# Side-chain changes in a minibinder against Right origin-binding protein

The target was Right origin-binding protein.

Target sequence: MAANKDVISKIINYIEDHLTDELDLDKIAKIAGYSKYHLNRMFSNVIGCTIHQYIQNRRLTEAAKQLVFTDKSIIDIAFNTGYETHQSFTLAFKNLYRESPQTYRKKGNFIAIQPKCIVLSEIRMHKNKNISYINKFNTKCEVKAA

Starting binder: MSYPEEFEEASKMMLEAKEEYERLAKELKDENRRKMAERMAKYYERQSGYYLEAKEVVMKEGDLDKAFEILKQGAKDYKYLYQPN

The two are predicted to dock like this:
């Protein structure tokens, strides 16, 4: 059944188009035609993380890219990736990247911990089992589960 | 959408990422950052090629397992992003 792939692909596209904006999970759920609970469960089954975790990790990955490839101030990067304070950004960034934004910038070795996900039709069929870890930079948001 | 069409769409997404990093490499003054952007561009170029290989395998042989094995082996290219020497 292709409906779940369509729904998840639409959610990914919506998130990517609004990544730095205020994302409204209620609106996402309404567009998808599911409750927030059911949508998160569907999303997690396909992508391997909750919608919120995906958004957070995507934003921090884009921040890491800006830290390495631009001269933007850390405060500007935090704001442009959707954080309200430098402190909240720094804590979240250290949690994901294991380094402060300042140290990460200084080293200059960019890692895309959460790339934009590519949803393949593995969810349409009994015959396409969970291909949960093909390429952590290309096709999935999850650690291999099976 | 069929797997060949999905692999082609994924390949196009990889090419878009490659082009973004190529633009960054042209704009950056710092040599080390420029080289990192170039490595990212090459990584995505190779990923695009792997998706096209996967597409070809499915179209010609119907072997989806082999197609995903190509992508799995291609994922190992990621570790070379850390070795700028």
């Amino acid at each position: 059944m292709a409906a779940n792939k369509d729904v998840i692909s639409k959610i990914i596209n919506y998130i990517e188009d609004h990544l730095t904006d205020e994302l409204d999970l209620d609106k996402i759920a309404k567009i998808a035609g599911y409750s927030k609970y059911h949508l998160n469960r569907m999303f997690s089954n396909v992508i391997g993380c909750t919608i919120h975790q995906y958004i957070q990790n995507r934003r921090l990955t884009e921040a890491a890219k800006q830290l390495v490839f631009t001269d933007k101030s850390i405060i500007d990067i935090a704001f442009n990736t959707g954080y309200e304070t430098h402190q909240s950004f720094t804590l979240a960034f250290k949690n994901l990247y294991r380094e402060s934004p300042q140290t990460y910038r200084k080293k200059g070795n960019f890692i895309a911990i959460q790339p934009k996900c590519i949803v393949l039709s593995e969810i349409r069929m009994h015959k396409n089992k969970n291909i949960s870890y093909i390429n952590k930079f290309n096709t999935k948001c999850e650690v291999k589960a099976a | 959408m069929s797997y060949p069409e999905e692999f082609e769409e994924a390949s196009k997404m990889m090419l878009e990422a490659k082009e973004e990093y190529e633009r960054l490499a042209k704009e950056l003054k710092d040599e080390n950052r420029r080289k990192m952007a170039e490595r990212m561009a090459k990584y995505y170029e190779r990923q695009s090629g792997y998706y096209l290989e996967a597409k070809e395998v499915v179209m010609k042989e119907g072997d989806l397992d082999k197609a995903f094995e190509i992508l799995k082996q291609g994922a190992k290219d990621y570790k070379y992003l850390y070795q700028p020497n």

All structures and binding effects described here were predicted by computation, and none was measured.

## A10I and E20F

With A10I and E20F in binder helix 1, predicted binding was about the same as for the starting design, which remained the parent. A10 had rested against target I118, whereas isoleucine only grazed target L120, and F20 gave up the salt bridge to target K65. The binder also shifted, losing some contacts and gaining others, which may have evened things out.

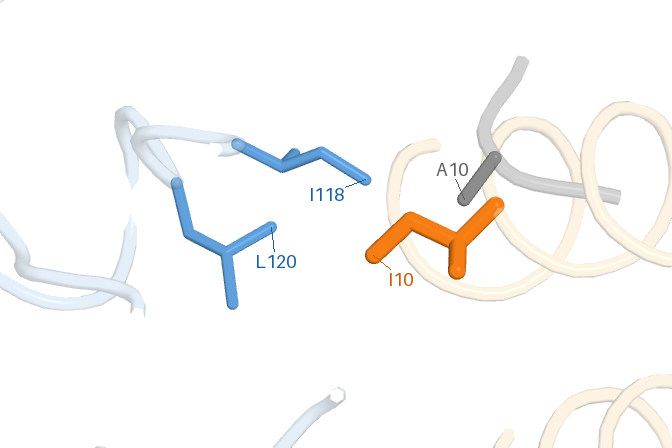
A10I is shown with target I118 and L120, with the old side chain in gray, the new one in orange and target residues in blue. Throughout, dashed lines are the polar contacts of just the one model drawn; the discussion ignores those that don't recur across predictions.

## D65N

D65N, in helix 3, made predicted binding stronger, and this mutant became the parent. Neither side chain held a steady contact with the target, so removing the charge probably acted indirectly. Elsewhere, binder R33 gained a hydrogen bond to the backbone of target K106, and binder M36 reached target N109.

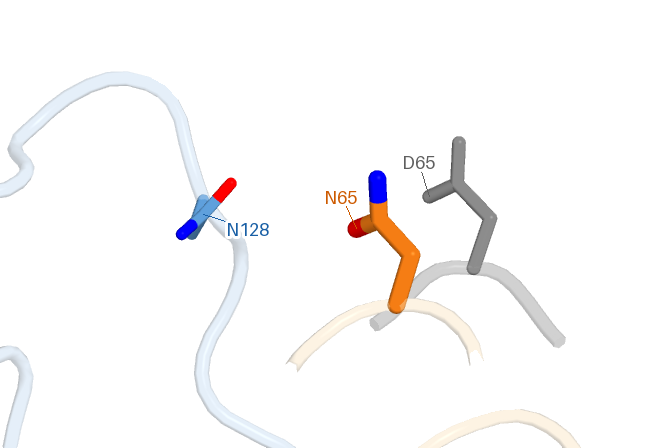
D65N is shown with target N128.

## E20D and F68Y

Combining E20D with F68Y left predicted binding essentially unchanged. The shorter aspartate kept the salt bridge to target K65 and avoided the nearby negative charge of target E62, but lost its packing against K65. In helix 3, Y68 still met target L120 while exchanging target I131 for I123. Neither change was kept.

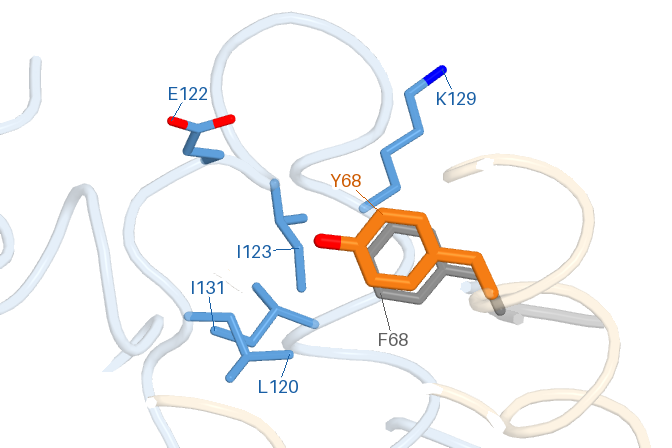
F68Y appears among target L120, I123 and I131.

## E20Q and Y82W

Predicted binding was far weaker with E20Q and Y82W. In the parent, E20 paired with target K65 and Y82, in helix 3, lay against target I111. The mutant could not be placed reliably on the target. Losing the charge or crowding in a larger ring might have been responsible, although the earlier E20F mutant had tolerated losing that salt bridge.

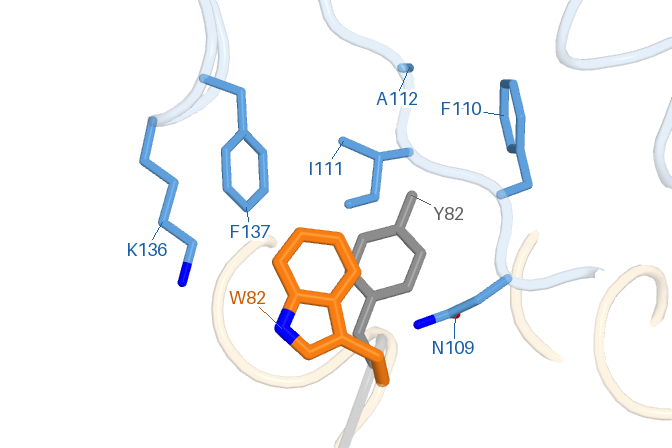
Y82W is overlaid on the parent's pose near target F110, I111 and A112.

## Y3L and L28V

The Y3L, L28V mutant was predicted to bind far more strongly and became the parent. Y3, in helix 1, had contacted target S121 through I123 and hydrogen-bonded to the S121 backbone, while leucine only brushed that region. In the loop after helix 1, valine touched target F69 more lightly than L28 had. Binder Y21 gained target F110, but the mostly lighter contacts do not explain so large a gain, and neither change can be credited alone.

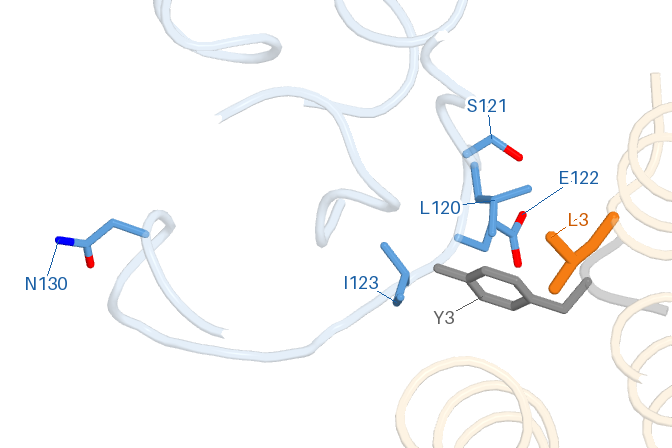
Y3L is shown beside target L120, S121, E122 and I123.

## L71E and A75D

Introducing L71E and A75D into helix 3 weakened predicted binding. Position 71 lost its slight contact with target L120, and D75 just reached target I134. Placing carboxylates near these hydrophobic residues may have cost hydration without offering a salt bridge in return.

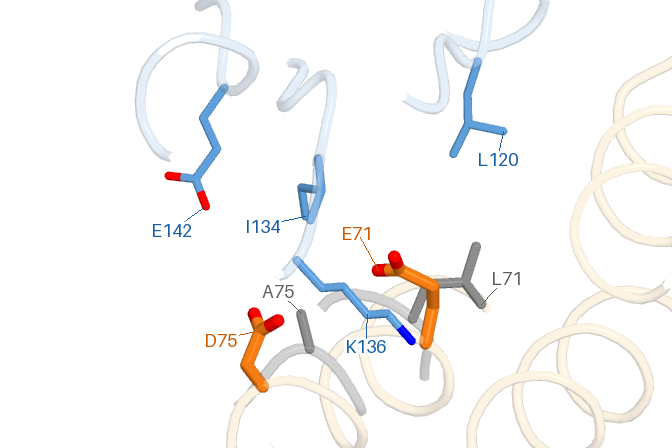
L71E and A75D appear with target L120, I134, K136 and E142.

## E6Q and R33E

E6Q together with R33E gave far weaker predicted binding. E6, in helix 1, had hydrogen-bonded to the side chain and backbone of target S121. R33, in helix 2, had bonded to the backbone of target V68, R105 and K106. The mutant had no dependable modelled pose, and this pair alone could not show which change mattered.

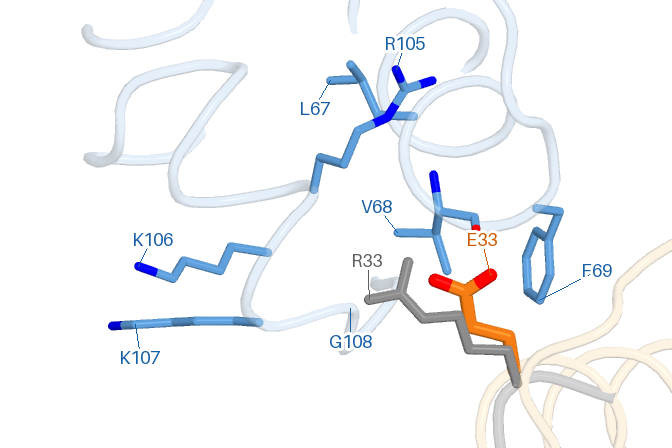
R33E is laid onto the parent's pose beside target V68, R105 and K106.

## M40F and L81I

Predicted binding grew stronger with M40F and L81I, and both were carried forward. Like the methionine before it, F40 in helix 2 sat against target F110, while position 81 in helix 3 had no lasting target contact either way. A rigid aromatic ring may suit F110, but the gain cannot be assigned to one change.

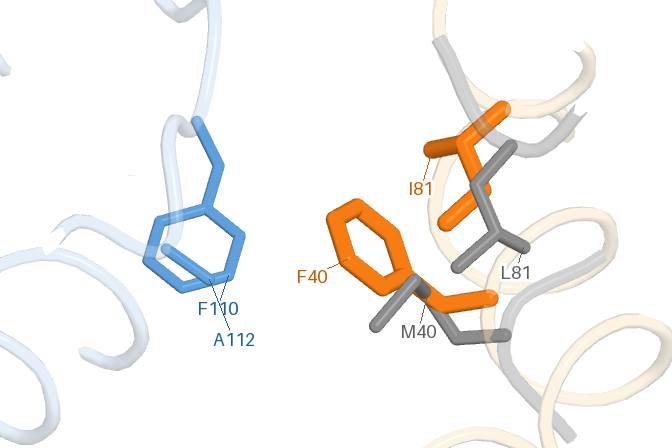
M40F and L81I are shown with target F110 and A112.

## L3Y and A54M

L3Y with A54M made little difference to predicted binding, so the parent stayed. Tyrosine recovered its hydrogen bond to the backbone of target S121, and position 54 in helix 2 remained out of contact. Since tyrosine returned without an evident cost, leucine at position 3 was probably not essential.

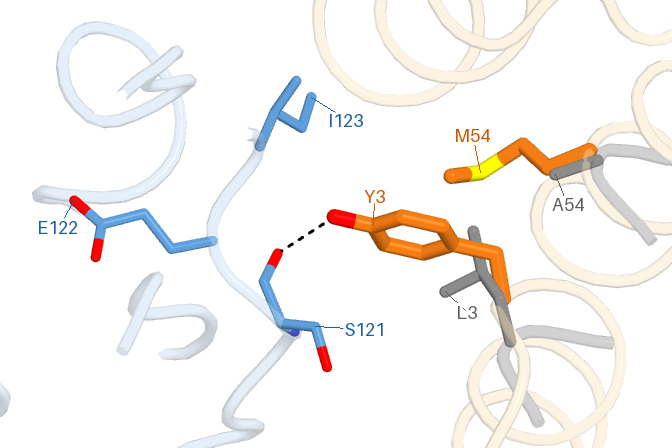
L3Y and A54M are shown with target S121, E122 and I123.

## Y50R

The Y50R mutant roughly matched the parent in predicted binding and was not kept. Neither residue at this helix 2 position engaged the target steadily. A new hydrogen bond between binder Y43 and target E142 brought no clear benefit.

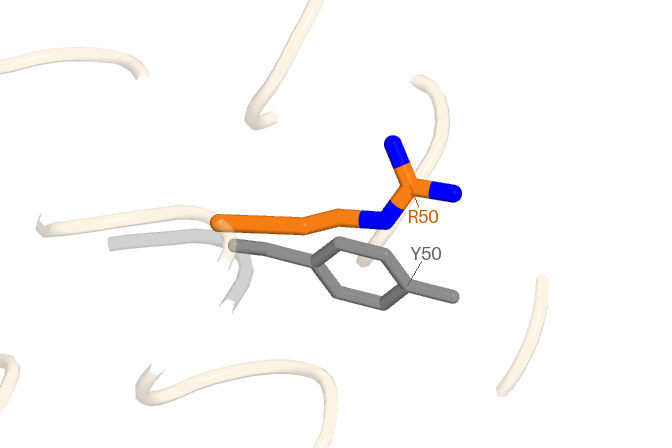
Y50R is shown with no target residue near enough to draw.

## F68P

F68P left predicted binding about level and was not adopted. The ring's contact with target L120 gave way to proline contacts with target Y133 and I134. Proline usually strains a helix, but new contacts along helix 3, including binder L64 with target M125 and binder L71 with target F137, may have compensated.

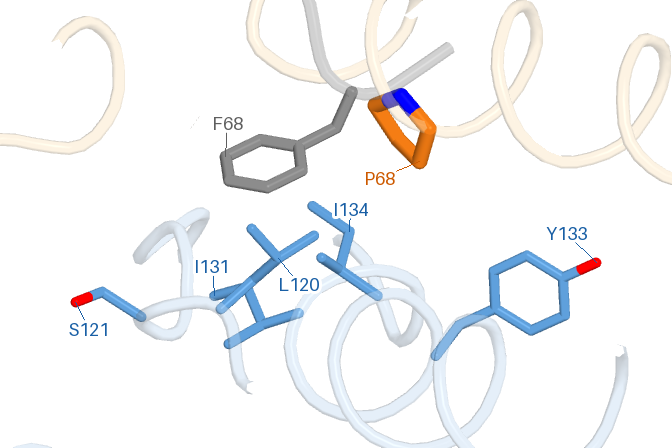
F68P appears with target L120, Y133 and I134.

## F7I and Y51L

Predicted binding hardly moved with F7I and Y51L, and the parent was retained. Isoleucine in helix 1 preserved the contact with target L120, suggesting that an aliphatic side chain could serve there. In helix 2, L51 lost the tyrosine's contact with target I118 at no apparent net cost.

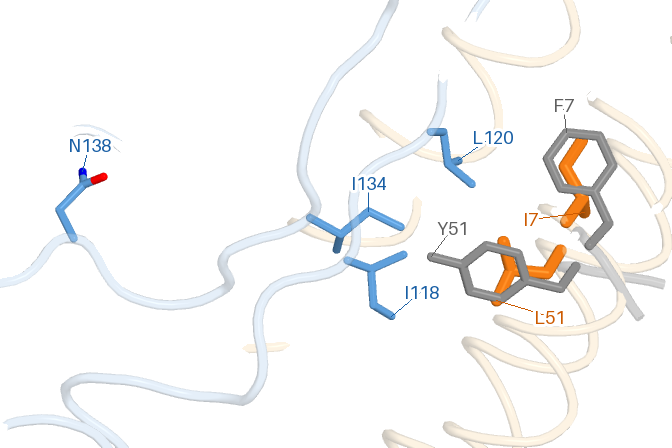
F7I and Y51L are shown near target I118 and L120.

## V28F and Y82L

The mutant carrying V28F and Y82L was predicted to bind more weakly. F28 extended from target F69 to T70 and D71, while L82 kept only a faint contact with target I111. Excess bulk in the binder loop or poorer coverage of I111 could account for the loss.

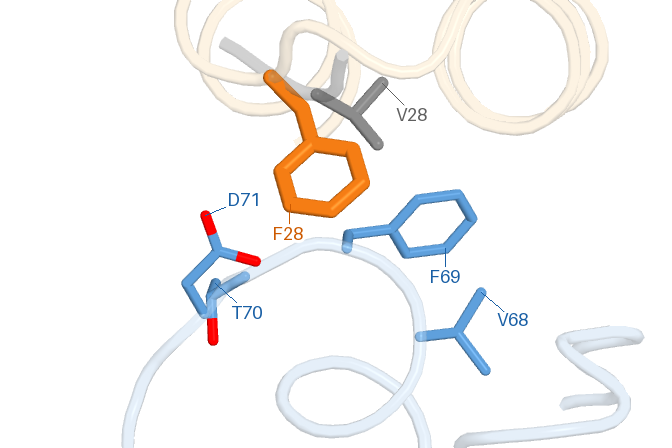
V28F is shown beside target F69, T70 and D71.

## R33E and L64K

Pairing R33E with L64K made predicted binding far weaker. No reliable complex emerged. L64, in helix 3, had made no steady target contact, whereas R33 had supplied backbone hydrogen bonds and lain against target V68 and F69, making R33E the likelier cause.

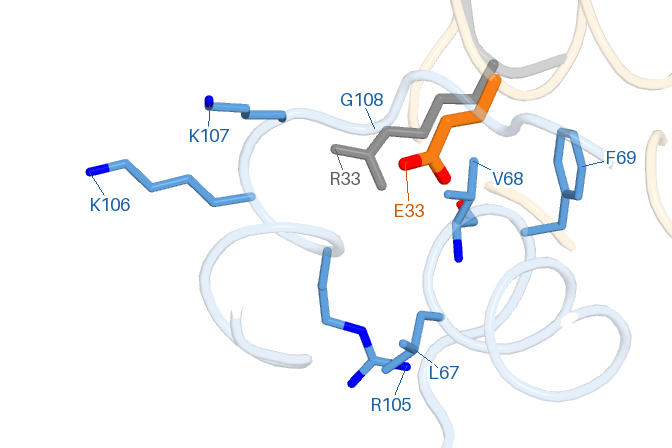
R33E is superimposed on the parent's pose near target V68, F69 and R105.

## L64D and F68V

With L64D and F68V, predicted binding stayed close to the parent's, and neither was kept. The binder shifted, with D64 meeting target I123 and hydrogen-bonding to the backbone of target R124. Binder position 68 traded target L120 for I123, again suggesting that this part of helix 3 could settle in several ways.

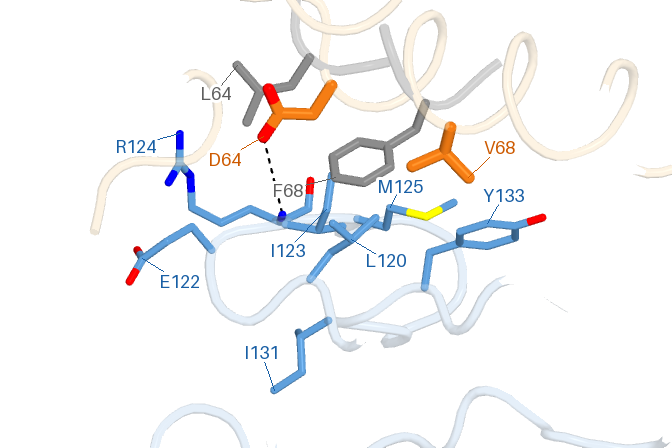
F68V and L64D appear with target L120, I123 and R124.

## R33E

On its own, R33E was enough to make predicted binding far weaker. The mutant again lacked a credible pose. Arginine can donate hydrogen bonds to backbone carbonyls, as it presumably did at target V68, R105 and K106. Glutamate is shorter, cannot donate those bonds and would likely be repelled by the same oxygens. This change could therefore explain both earlier losses that included it.

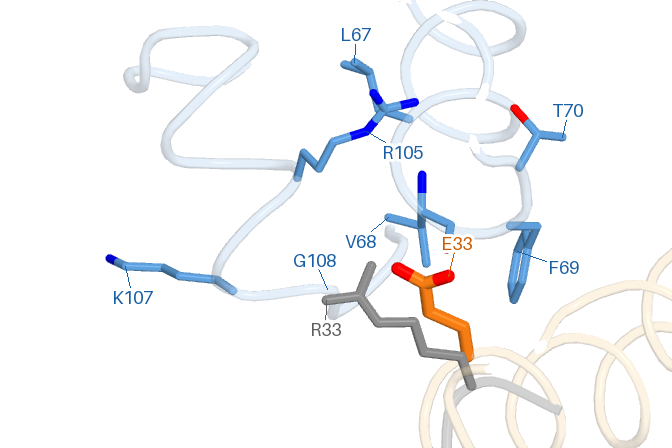
R33E is placed on the parent's pose among target V68, F69, R105 and G108.

## F40I

F40I had no appreciable effect on predicted binding, and the parent kept its phenylalanine. Isoleucine maintained the contact with target F110 and also reached target F69, so hydrophobic packing seemed to matter more here than aromaticity.

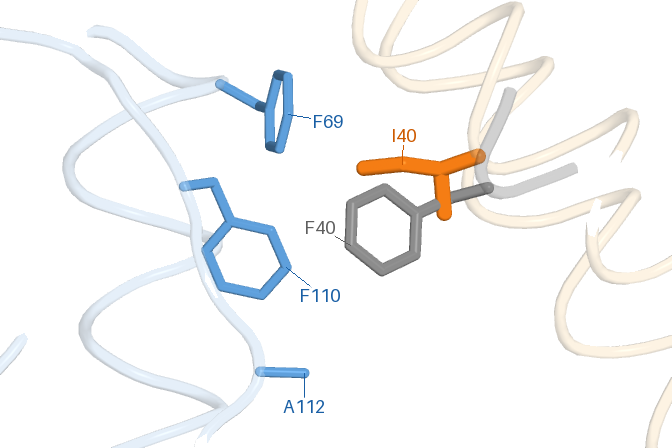
F40I is shown with target F69, F110 and A112.

## The final design and what the predictions favor

The best design carried Y3L, L28V, M40F, D65N and L81I. Its modelled interface was confident, and its predicted binding was far stronger than that of the starting binder.

Final binder: MSLPEEFEEASKMMLEAKEEYERLAKEVKDENRRKMAERFAKYYERQSGYYLEAKEVVMKEGDLNKAFEILKQGAKDYKYIYQPN

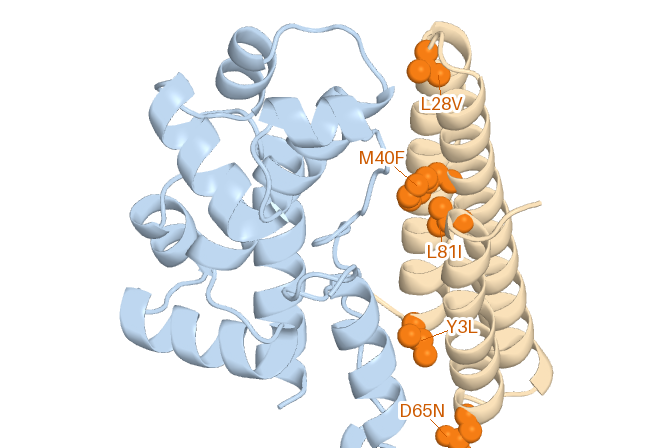
The final complex shows the target in pale blue, the binder in pale orange and the side chains that differ from the start as orange spheres.

Most clearly, the predictions favor arginine at binder position 33, bonded to the target backbone at V68, R105 and K106. Beside it, they favor hydrophobic cover over target F69 and F110, supplied by binder Y21, L24, V28, M36, A37 and either phenylalanine or isoleucine at 40.

A second hydrophobic patch, target I118 and L120, was covered mainly by binder F7, A10, M13 and M14. Binder E6 hydrogen-bonded to target S121, an acidic residue at binder 20 paired with target K65, and binder Y82 covered target I111, though none of these was tested alone. Binder positions 3, 50, 51 and 68 appeared permissive.

The predictions argue most firmly against glutamate at binder 33. With less certainty, because the changes came in pairs, they also disfavor acidic residues at 71 and 75, a bulky ring at 28, and replacing Y82 with tryptophan or leucine.